# A minibinder for a DUF3368 domain-containing protein

The target is a DUF3368 domain-containing protein from a Planctomycetota bacterium.

Target sequence: MTVRPDRADPDIAADPSLHVGEIAALSLARATPNHLLVIDDFSGRTAAQRLGLRFIGTAGTVIRARKAGVIPKAAPILDALAANGFRLSVDIRRALLGVVGES

Starting minibinder: SEKRALLIIIKLVLLIFEKNPKEVPNKLVVIFHDGGDFVYELFVKGAKDKKGEKKFKKSLKKAKKKYREMEKEVEKEEQ

Predicted structure:
């Protein structure tokens, strides 16, 4: 599960706020027509927005799955993600659950 | 673990794509976790016609197989 280092986009690699993994992921997304990037880090998301890339966060993916009807409730999935290191603030969790009518 | 959270997200993406097969022809899902060097590449081609539907189903089957392999690796690490 890697992106070759010699394929890094020079403009993306020059951004000092980005980690190696972010550079690889953003470079791959930029080179791929009709992509979707799942990315949570603030600097990576900021770069994706600047580059006009299509991206979504981890929590946004859960909400999209709930709206598509492929999971019955978002709350248990958000809680499972939190238990595995993807914690949301209480306020953000409440807002997201409100969007799907679970709060 | 961070890898278990990744499995949860990949599973959700696969379920979303399975339900929406008539999206655009080429889809690339690249997952990057905050604080780590994870890049997970999932290639699922969208379907516009019967030929595209066959390619989509084939690529989805491959993605599900890769998901199961990763799931087994995570399970062994947690033993």
């Amino acid at each position: 599960m890697t992106v070759r280092p010699d394929r890094a986009d020079p403009d993306i690699a020059a951004d000092p706020s980005l980690h190696v993994g972010e550079i690889a992921a953003l470079s791959l997304a930029r080179a791929t027509p009709n992509h979707l990037l799942v990315i949570d880090d603030f600097s990576g998301r900021t770069a994706a927005q600047r580059l006009g890339l299509r991206f979504i966060g981890t929590a946004g993916t859960v909400i999209r799955a709930r709206k598509a009807g492929v999971i019955p409730k978002a709350a248990p999935i958000l809680d499972a993600l939190a238990a595995n290191g993807f914690r949301l603030s209480v306020d953000i969790r409440r807002a997201l659950l409100g969007v799907v009518g679970e709060s | 673990s961070e890898k278990r959270a990744l499995l949860i997200i990949i599973k959700l993406v696969l379920l979303i794509f399975e339900k929406n097969p008539k999206e655009v022809p080429n889809k690339l899902v690249v997952i990057f976790h905050d604080g780590g060097d994870f890049v997970y590449e999932l290639f699922v081609k969208g379907a516009k016609d019967k030929k595209g539907e066959k390619k989509f189903k084939k690529s989805l089957k491959k993605a599900k197989k890769k998901y199961r392999e990763m799931e087994k690796e995570v399970e062994k690490e947690e033993q």

All structures and binding outcomes here are computed predictions, with no experimental measurement behind them.

## The first helix and the strands

The first variant combines I9Q, I16V and V30G, and underperforms the starting design by a wide margin in silico. In the binder's first helix, Ile9 rests against target Thr58 and Leu81; Gln9 hydrogen-bonds to Thr58 and meets Val38 but leaves Leu81. Val16 keeps the same partners as Ile16, and position 30 only grazes the target either way. Lost hydrophobic contact and a flexible glycine within a strand may both contribute. The starting design remains the incumbent, the best so far.

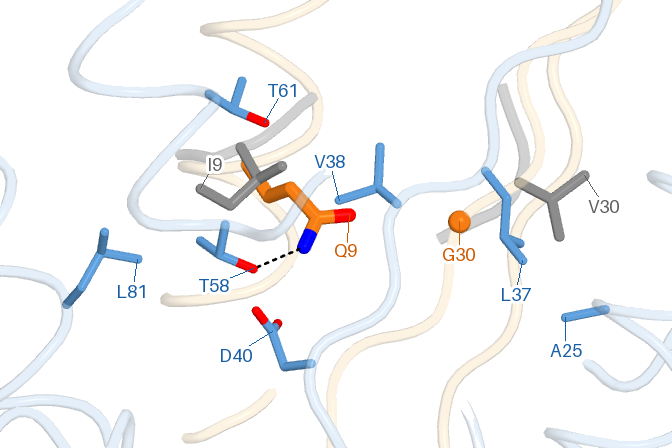
I9Q and V30G near target Val38, Thr58 and Leu81, with old side chains in gray, new ones in orange and target residues in blue. In every panel, a dashed line is a polar contact in that particular model; the description keeps to bonds found in a majority of the models.

V29W with E41G is predicted to diminish binding sharply. Trp29, in the binder's first strand, gains contact with target Leu28 and Ala29 and backbone hydrogen bonds to Leu36 and Val38. In the second strand, however, Gly41 gives up the contact that Glu41 makes with target Leu28. That loss or the bulk of tryptophan could be responsible, and neither edit is kept.

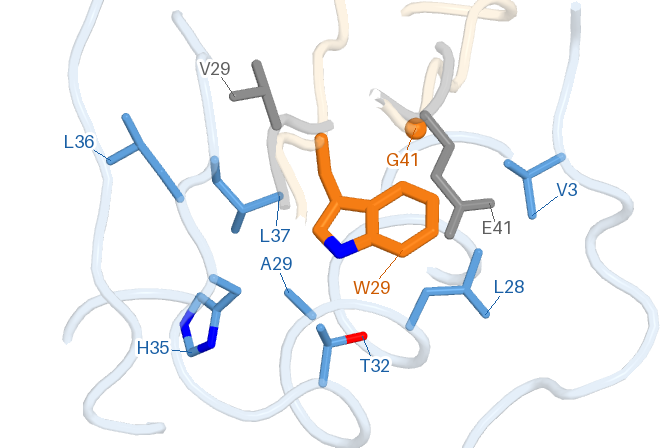
V29W and E41G beside target Leu28, Ala29 and Leu36.

Pairing E2K with V30I leaves the prediction about level. Both binder positions stay marginal: residue 2 skims target Asn84 before and after, and residue 30 trades a faint contact with target Val38 for one with Leu36. The incumbent stands.

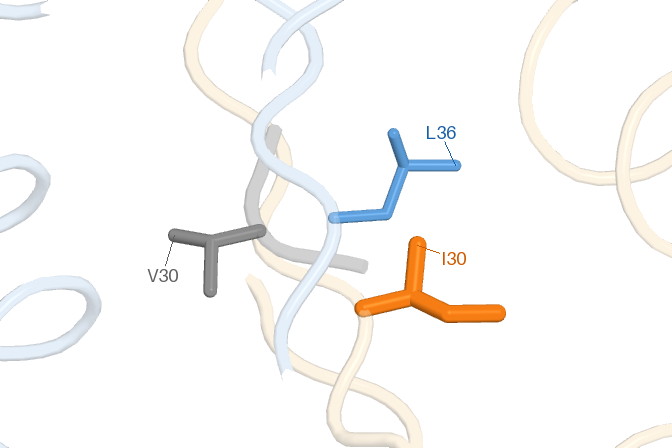
V30I near target Leu36, with the old binder laid onto the new pose.

K27R and I31V together make no appreciable difference in silico. Binder Arg27 hydrogen-bonds to target Thr32, while Val31 settles against target Glu22, Ala25 and Ile39, and both form backbone bonds with the target's strand. The residues they replace hardly reach the target, so the added contacts do not explain the flat result. The pair is set aside.

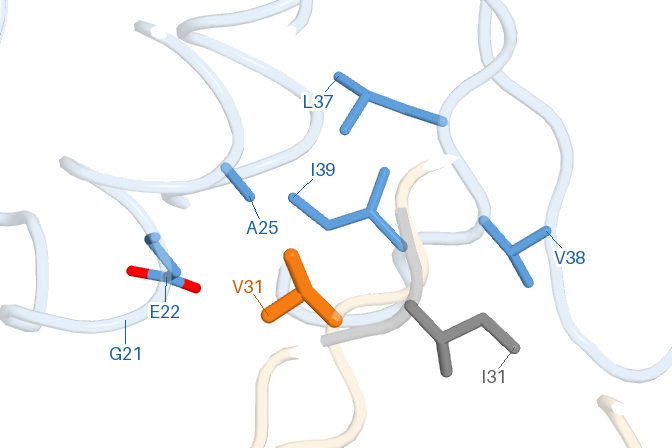
I31V among target Glu22, Ala25, Val38 and Ile39.

The variant carrying K27E and I31S also ties with the incumbent and is not adopted. Binder Glu27 lies against target Thr32, and Ser31 forms a backbone hydrogen bond with target Val38. With both lysine replacements tolerated, charge at position 27 seems to matter little in this pose.

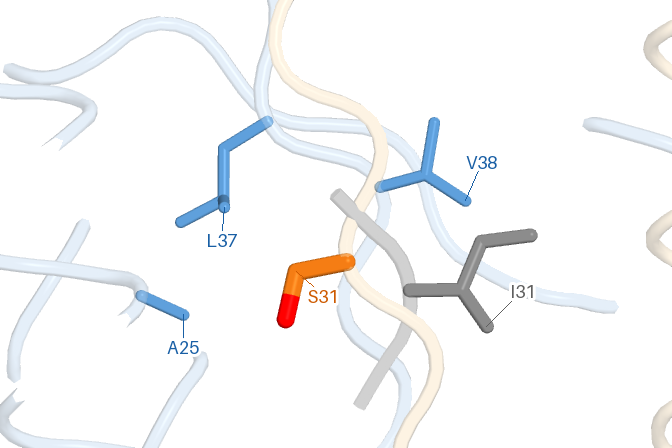
I31S beside target Ala25, Leu37 and Val38.

I9K with V29L comes out ahead in the prediction. Binder Lys9 leaves target Leu81 but stays against Thr58 and forms a salt bridge with Asp40; lysine suits such a site because its hydrocarbon stem can pack while its tip carries a charge. Leu29, where valine was barely engaged, lies against target Leu28 and Thr32 and pairs its backbone with Asn34 and Leu36. The pose shifts, bringing binder Ile31 against target Leu28 and Ala29. Either edit may drive the gain, and both enter the new incumbent.

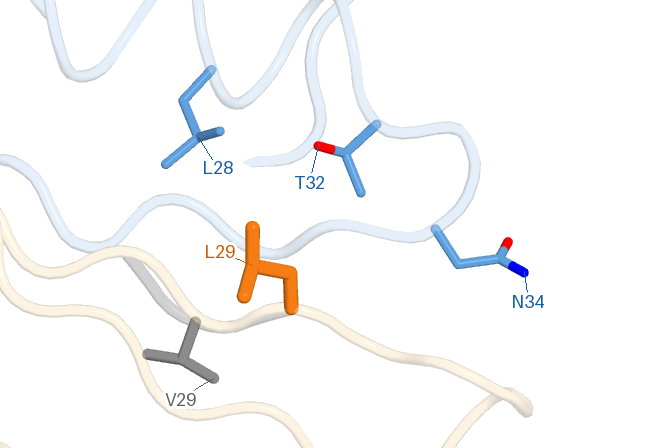
V29L near target Leu28, Thr32 and Asn34, with the old binder laid onto the new pose.

## The loops flanking the first strand

D37L and F38M, in the loop between the binder's strands, are expected to reduce affinity. Leu37 reaches target Ala25, but Met38 loses the contact that Phe38 has with target Met1 and Thr2. Binder Val39 also leaves Ala25, so the leucine may simply displace a useful neighbour. Both edits are dropped.

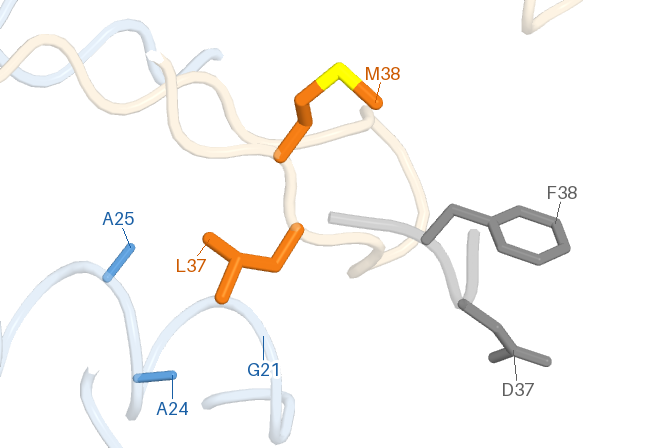
D37L and F38M near target Gly21, Ala24 and Ala25, with the old binder laid onto the new pose.

Combining N26R, L28M and F38L gives a variant that underperforms in silico and is discarded. Binder Arg26 preserves the backbone hydrogen bond to target Asn34. Met28, however, only brushes target His35, against which Leu28 sits firmly, and Leu38 loosens contact with the target's N terminus. Weaker packing is a plausible cause, though no single edit can be blamed.

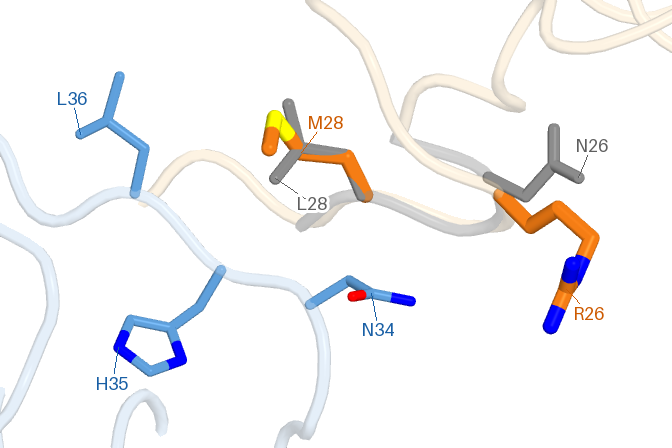
L28M and N26R alongside target Asn34, His35 and Leu36.

With K9G and N26L, the design falls behind the incumbent in the prediction. Binder Leu26 still bonds to target Asn34, but Gly9 forfeits the Asp40 salt bridge and most of the contact with Thr58. The pose shifts, and binder Leu12 loses target Thr61 and Ile71 while gaining Ala65. This suggests that Lys9 helps seat the helix, which glycine may also destabilize. The incumbent is retained.

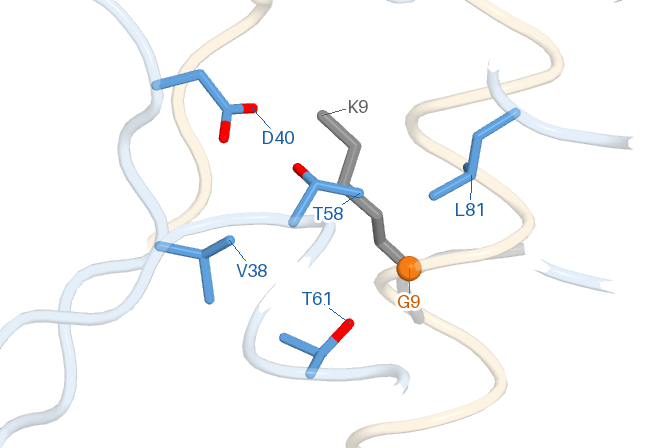
K9G facing target Asp40, Thr58 and Thr61.

E2H with F38N has little effect on predicted binding and is not carried forward. Binder His2 remains at the fringe of target Asn84, and Asn38 gives up target Met1 and Thr2. Since that loss is tolerated here, it is unlikely to account by itself for the two earlier setbacks involving Phe38.

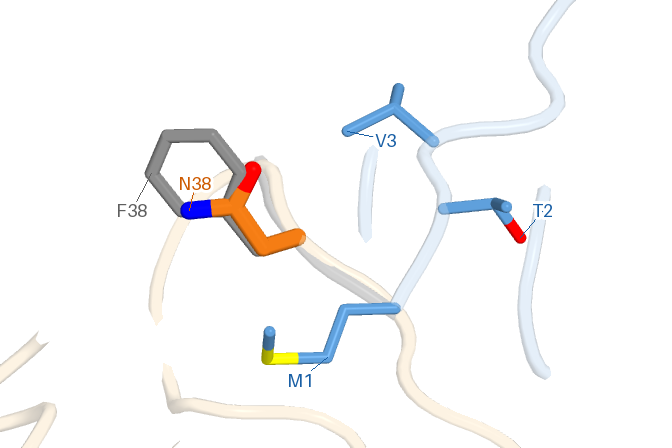
F38N near target Met1, Thr2 and Val3.

The combination of E2R, K27P and K51E is predicted to boost binding. Binder Arg2 is as peripheral as the glutamate was, and position 51, in the second helix, makes no lasting target contact. Pro27 takes over from binder Asn26 the backbone hydrogen bond to target Asn34, and binder Leu12 regains target Ala65. Proline may stiffen the approach to the strand, but these modest changes do not clearly explain the gain. All three edits join the incumbent.

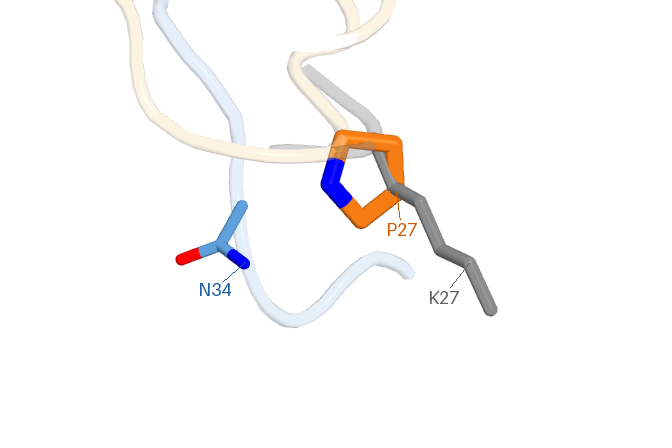
K27P next to target Asn34.

## The paired strand and its neighbours

H33S with D37S performs much like the incumbent in silico. Binder Ser33 loses the histidine's contacts with target Gly21 and Ile39 and its backbone bond to Val38. Ser37 exchanges target Val20 for a backbone bond with Val3, while binder Gly35 and Gly36 bond to target His19 and Gly21. The loop's new contacts may offset the losses, and the incumbent stays.

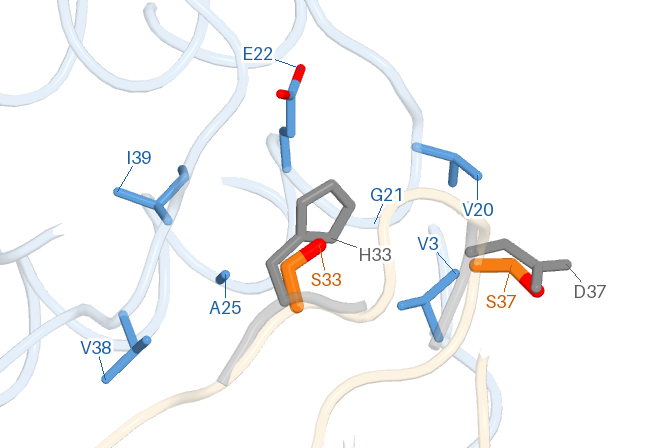
H33S and D37S among target Val3, Val20, Gly21, Val38 and Ile39.

Joining I31V to H33S likewise leaves predicted affinity essentially unchanged. Binder Val31 loses target Ala29 but retains Ala25, Leu28, Leu37 and its backbone pairing. Ser33 this time keeps the bond to target Val38, and binder Gly36 again bonds to target Gly21. The histidine side chain appears dispensable, although this variant is not adopted either.

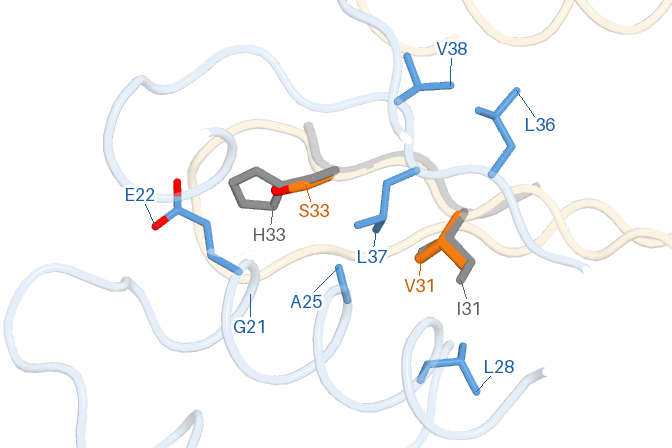
I31V and H33S near target Gly21, Ala25, Leu28 and Val38.

N26E with I31V outperforms the incumbent in silico and replaces it. Val31 makes the same contacts as in the preceding variant, and Glu26, like Asn26, scarcely reaches target Asn34. The gains lie elsewhere: binder Glu23 recovers the salt bridge to target Arg64 seen in the starting design, and binder Leu28 adds contact with target Asn34. As I31V has appeared in two neutral variants, an indirect effect of Glu26 is possible, but neither edit is tested alone.

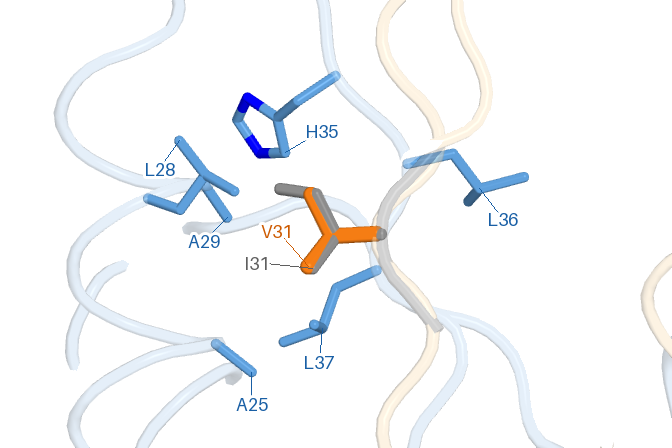
I31V against target Ala25, Leu28, Ala29 and Leu37.

L28W and H33V are expected to reduce affinity substantially, and are rejected. Binder Trp28 keeps target Asn34 and His35, while Val33 keeps Val38 and Ile39 but loses Gly21. Binder Glu23 loses its salt bridge, Val31 parts from target Leu28, and Val39 from target Ala25. Serine at position 33 also loses Gly21 without penalty, so a poor fit of the large indole or the branched valine is a likelier cause than that lost contact.

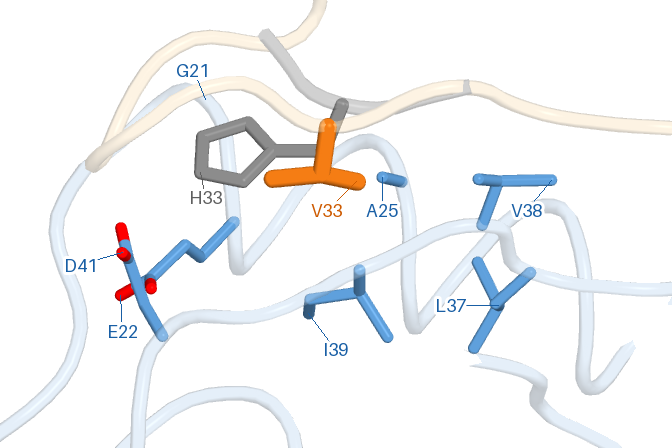
H33V beside target Gly21, Val38 and Ile39.

## The strands and the end of the first helix

A variant with F32W and E41F comes out far behind in the prediction and is dropped. Neither new aromatic residue stays in contact with the target, whereas binder Phe32 rests on target Val38 and Glu41 on target Leu28. The binder also loses the Lys9 hydrogen bond to target Thr58 and the Glu23 salt bridge to target Arg64. The larger rings may disturb how the strands and helix sit together.

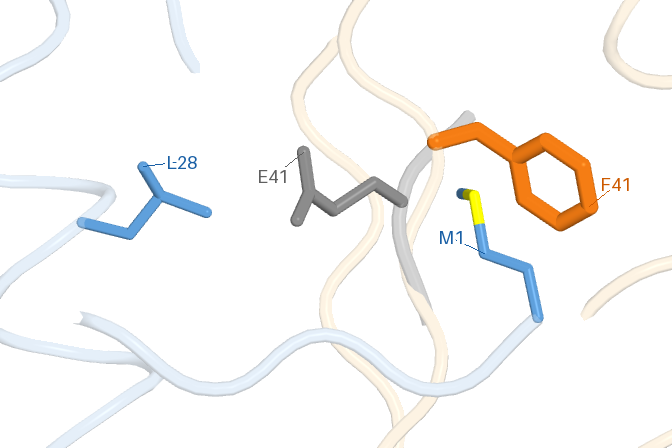
E41F near target Met1 and Leu28.

L15Q with E26A is computed to bind about as well as the incumbent, which remains in place. Binder Gln15 covers target Val70 as leucine does, suggesting that this helix position tolerates a polar group. Ala26 is as marginal as Glu26, which argues against a specific need for negative charge there.

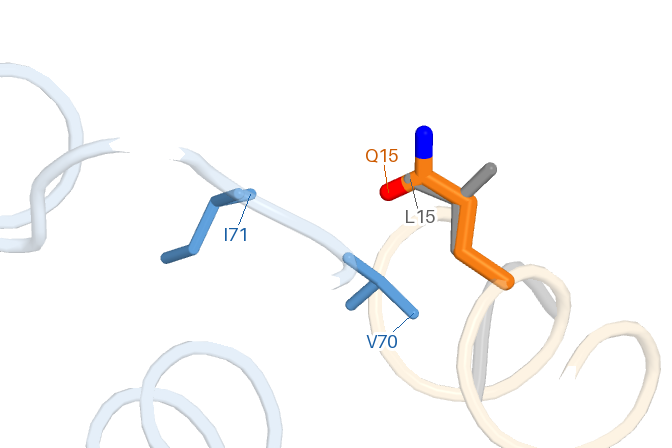
L15Q beside target Val70 and Ile71.

F17M with E41D is predicted to diminish binding, and the incumbent is kept. Binder residue 17 has no persistent target contact in either form, and Asp41 still meets target Leu28, so the direct contacts explain little. The Glu23 salt bridge to target Arg64 and the Pro27 backbone bond to target Asn34 both disappear, perhaps through altered packing within the binder.

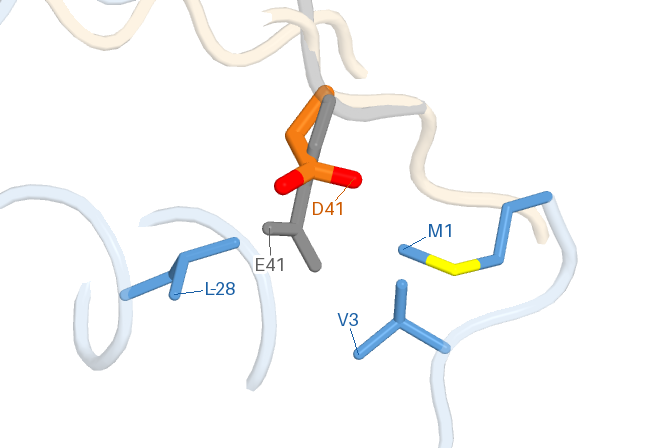
E41D near target Met1, Val3 and Leu28.

## The interface as a whole

The best design carries E2R, I9K, N26E, K27P, V29L, I31V and K51E. It far outperforms the starting design in silico, and its interface is predicted with confidence.

Final minibinder: SRKRALLIKIKLVLLIFEKNPKEVPEPLLVVFHDGGDFVYELFVKGAKDKEGEKKFKKSLKKAKKKYREMEKEVEKEEQ

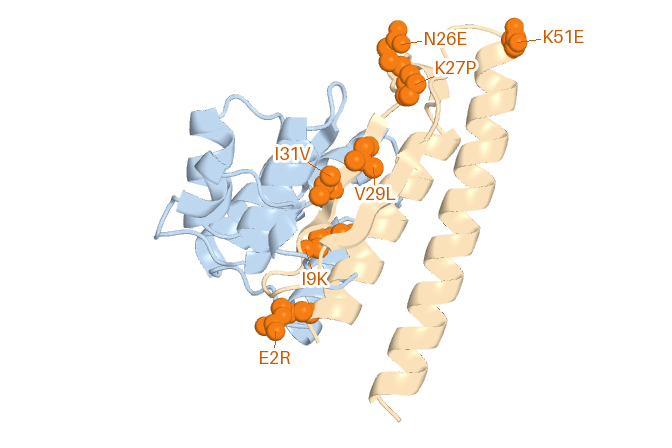
The final complex, with the target in pale blue, the binder in pale orange and side chains that differ from the start as orange spheres.

The predictions favor a binder that engages this target with both a helix and a paired strand. On the helix, Ile8 covers target Ala80 and Leu81, Leu12 lies among target Thr61, Val62, Ala65 and Ile71, and Ile16 meets target Arg64 and Ala65; Ile8 and Leu12 are never varied, so their importance is inferred from contacts. Charges accompany this hydrophobic face. A long, positive side chain at binder position 9 suits target Asp40 and Thr58, and the salt bridge from binder Glu23 to target Arg64 is lost in each unfavorable variant of the final design.

Along the strand, the predictions favor backbone pairing with target Asn34, Leu36 and Val38, supported by medium-sized hydrophobic side chains on the binder: leucine at 28 and 29, valine or isoleucine at 31, and phenylalanine at 32. Glutamate is best retained at binder position 41, against target Leu28, since every variant replacing it fares worse. Binder positions 2, 15 and 26 appear permissive, and 33 and 38 accept serine and asparagine, respectively. The changes to avoid are tryptophan at 28, 29 or 32 and glycine at 9, 30 or 41, with the caution that each is seen only alongside other edits.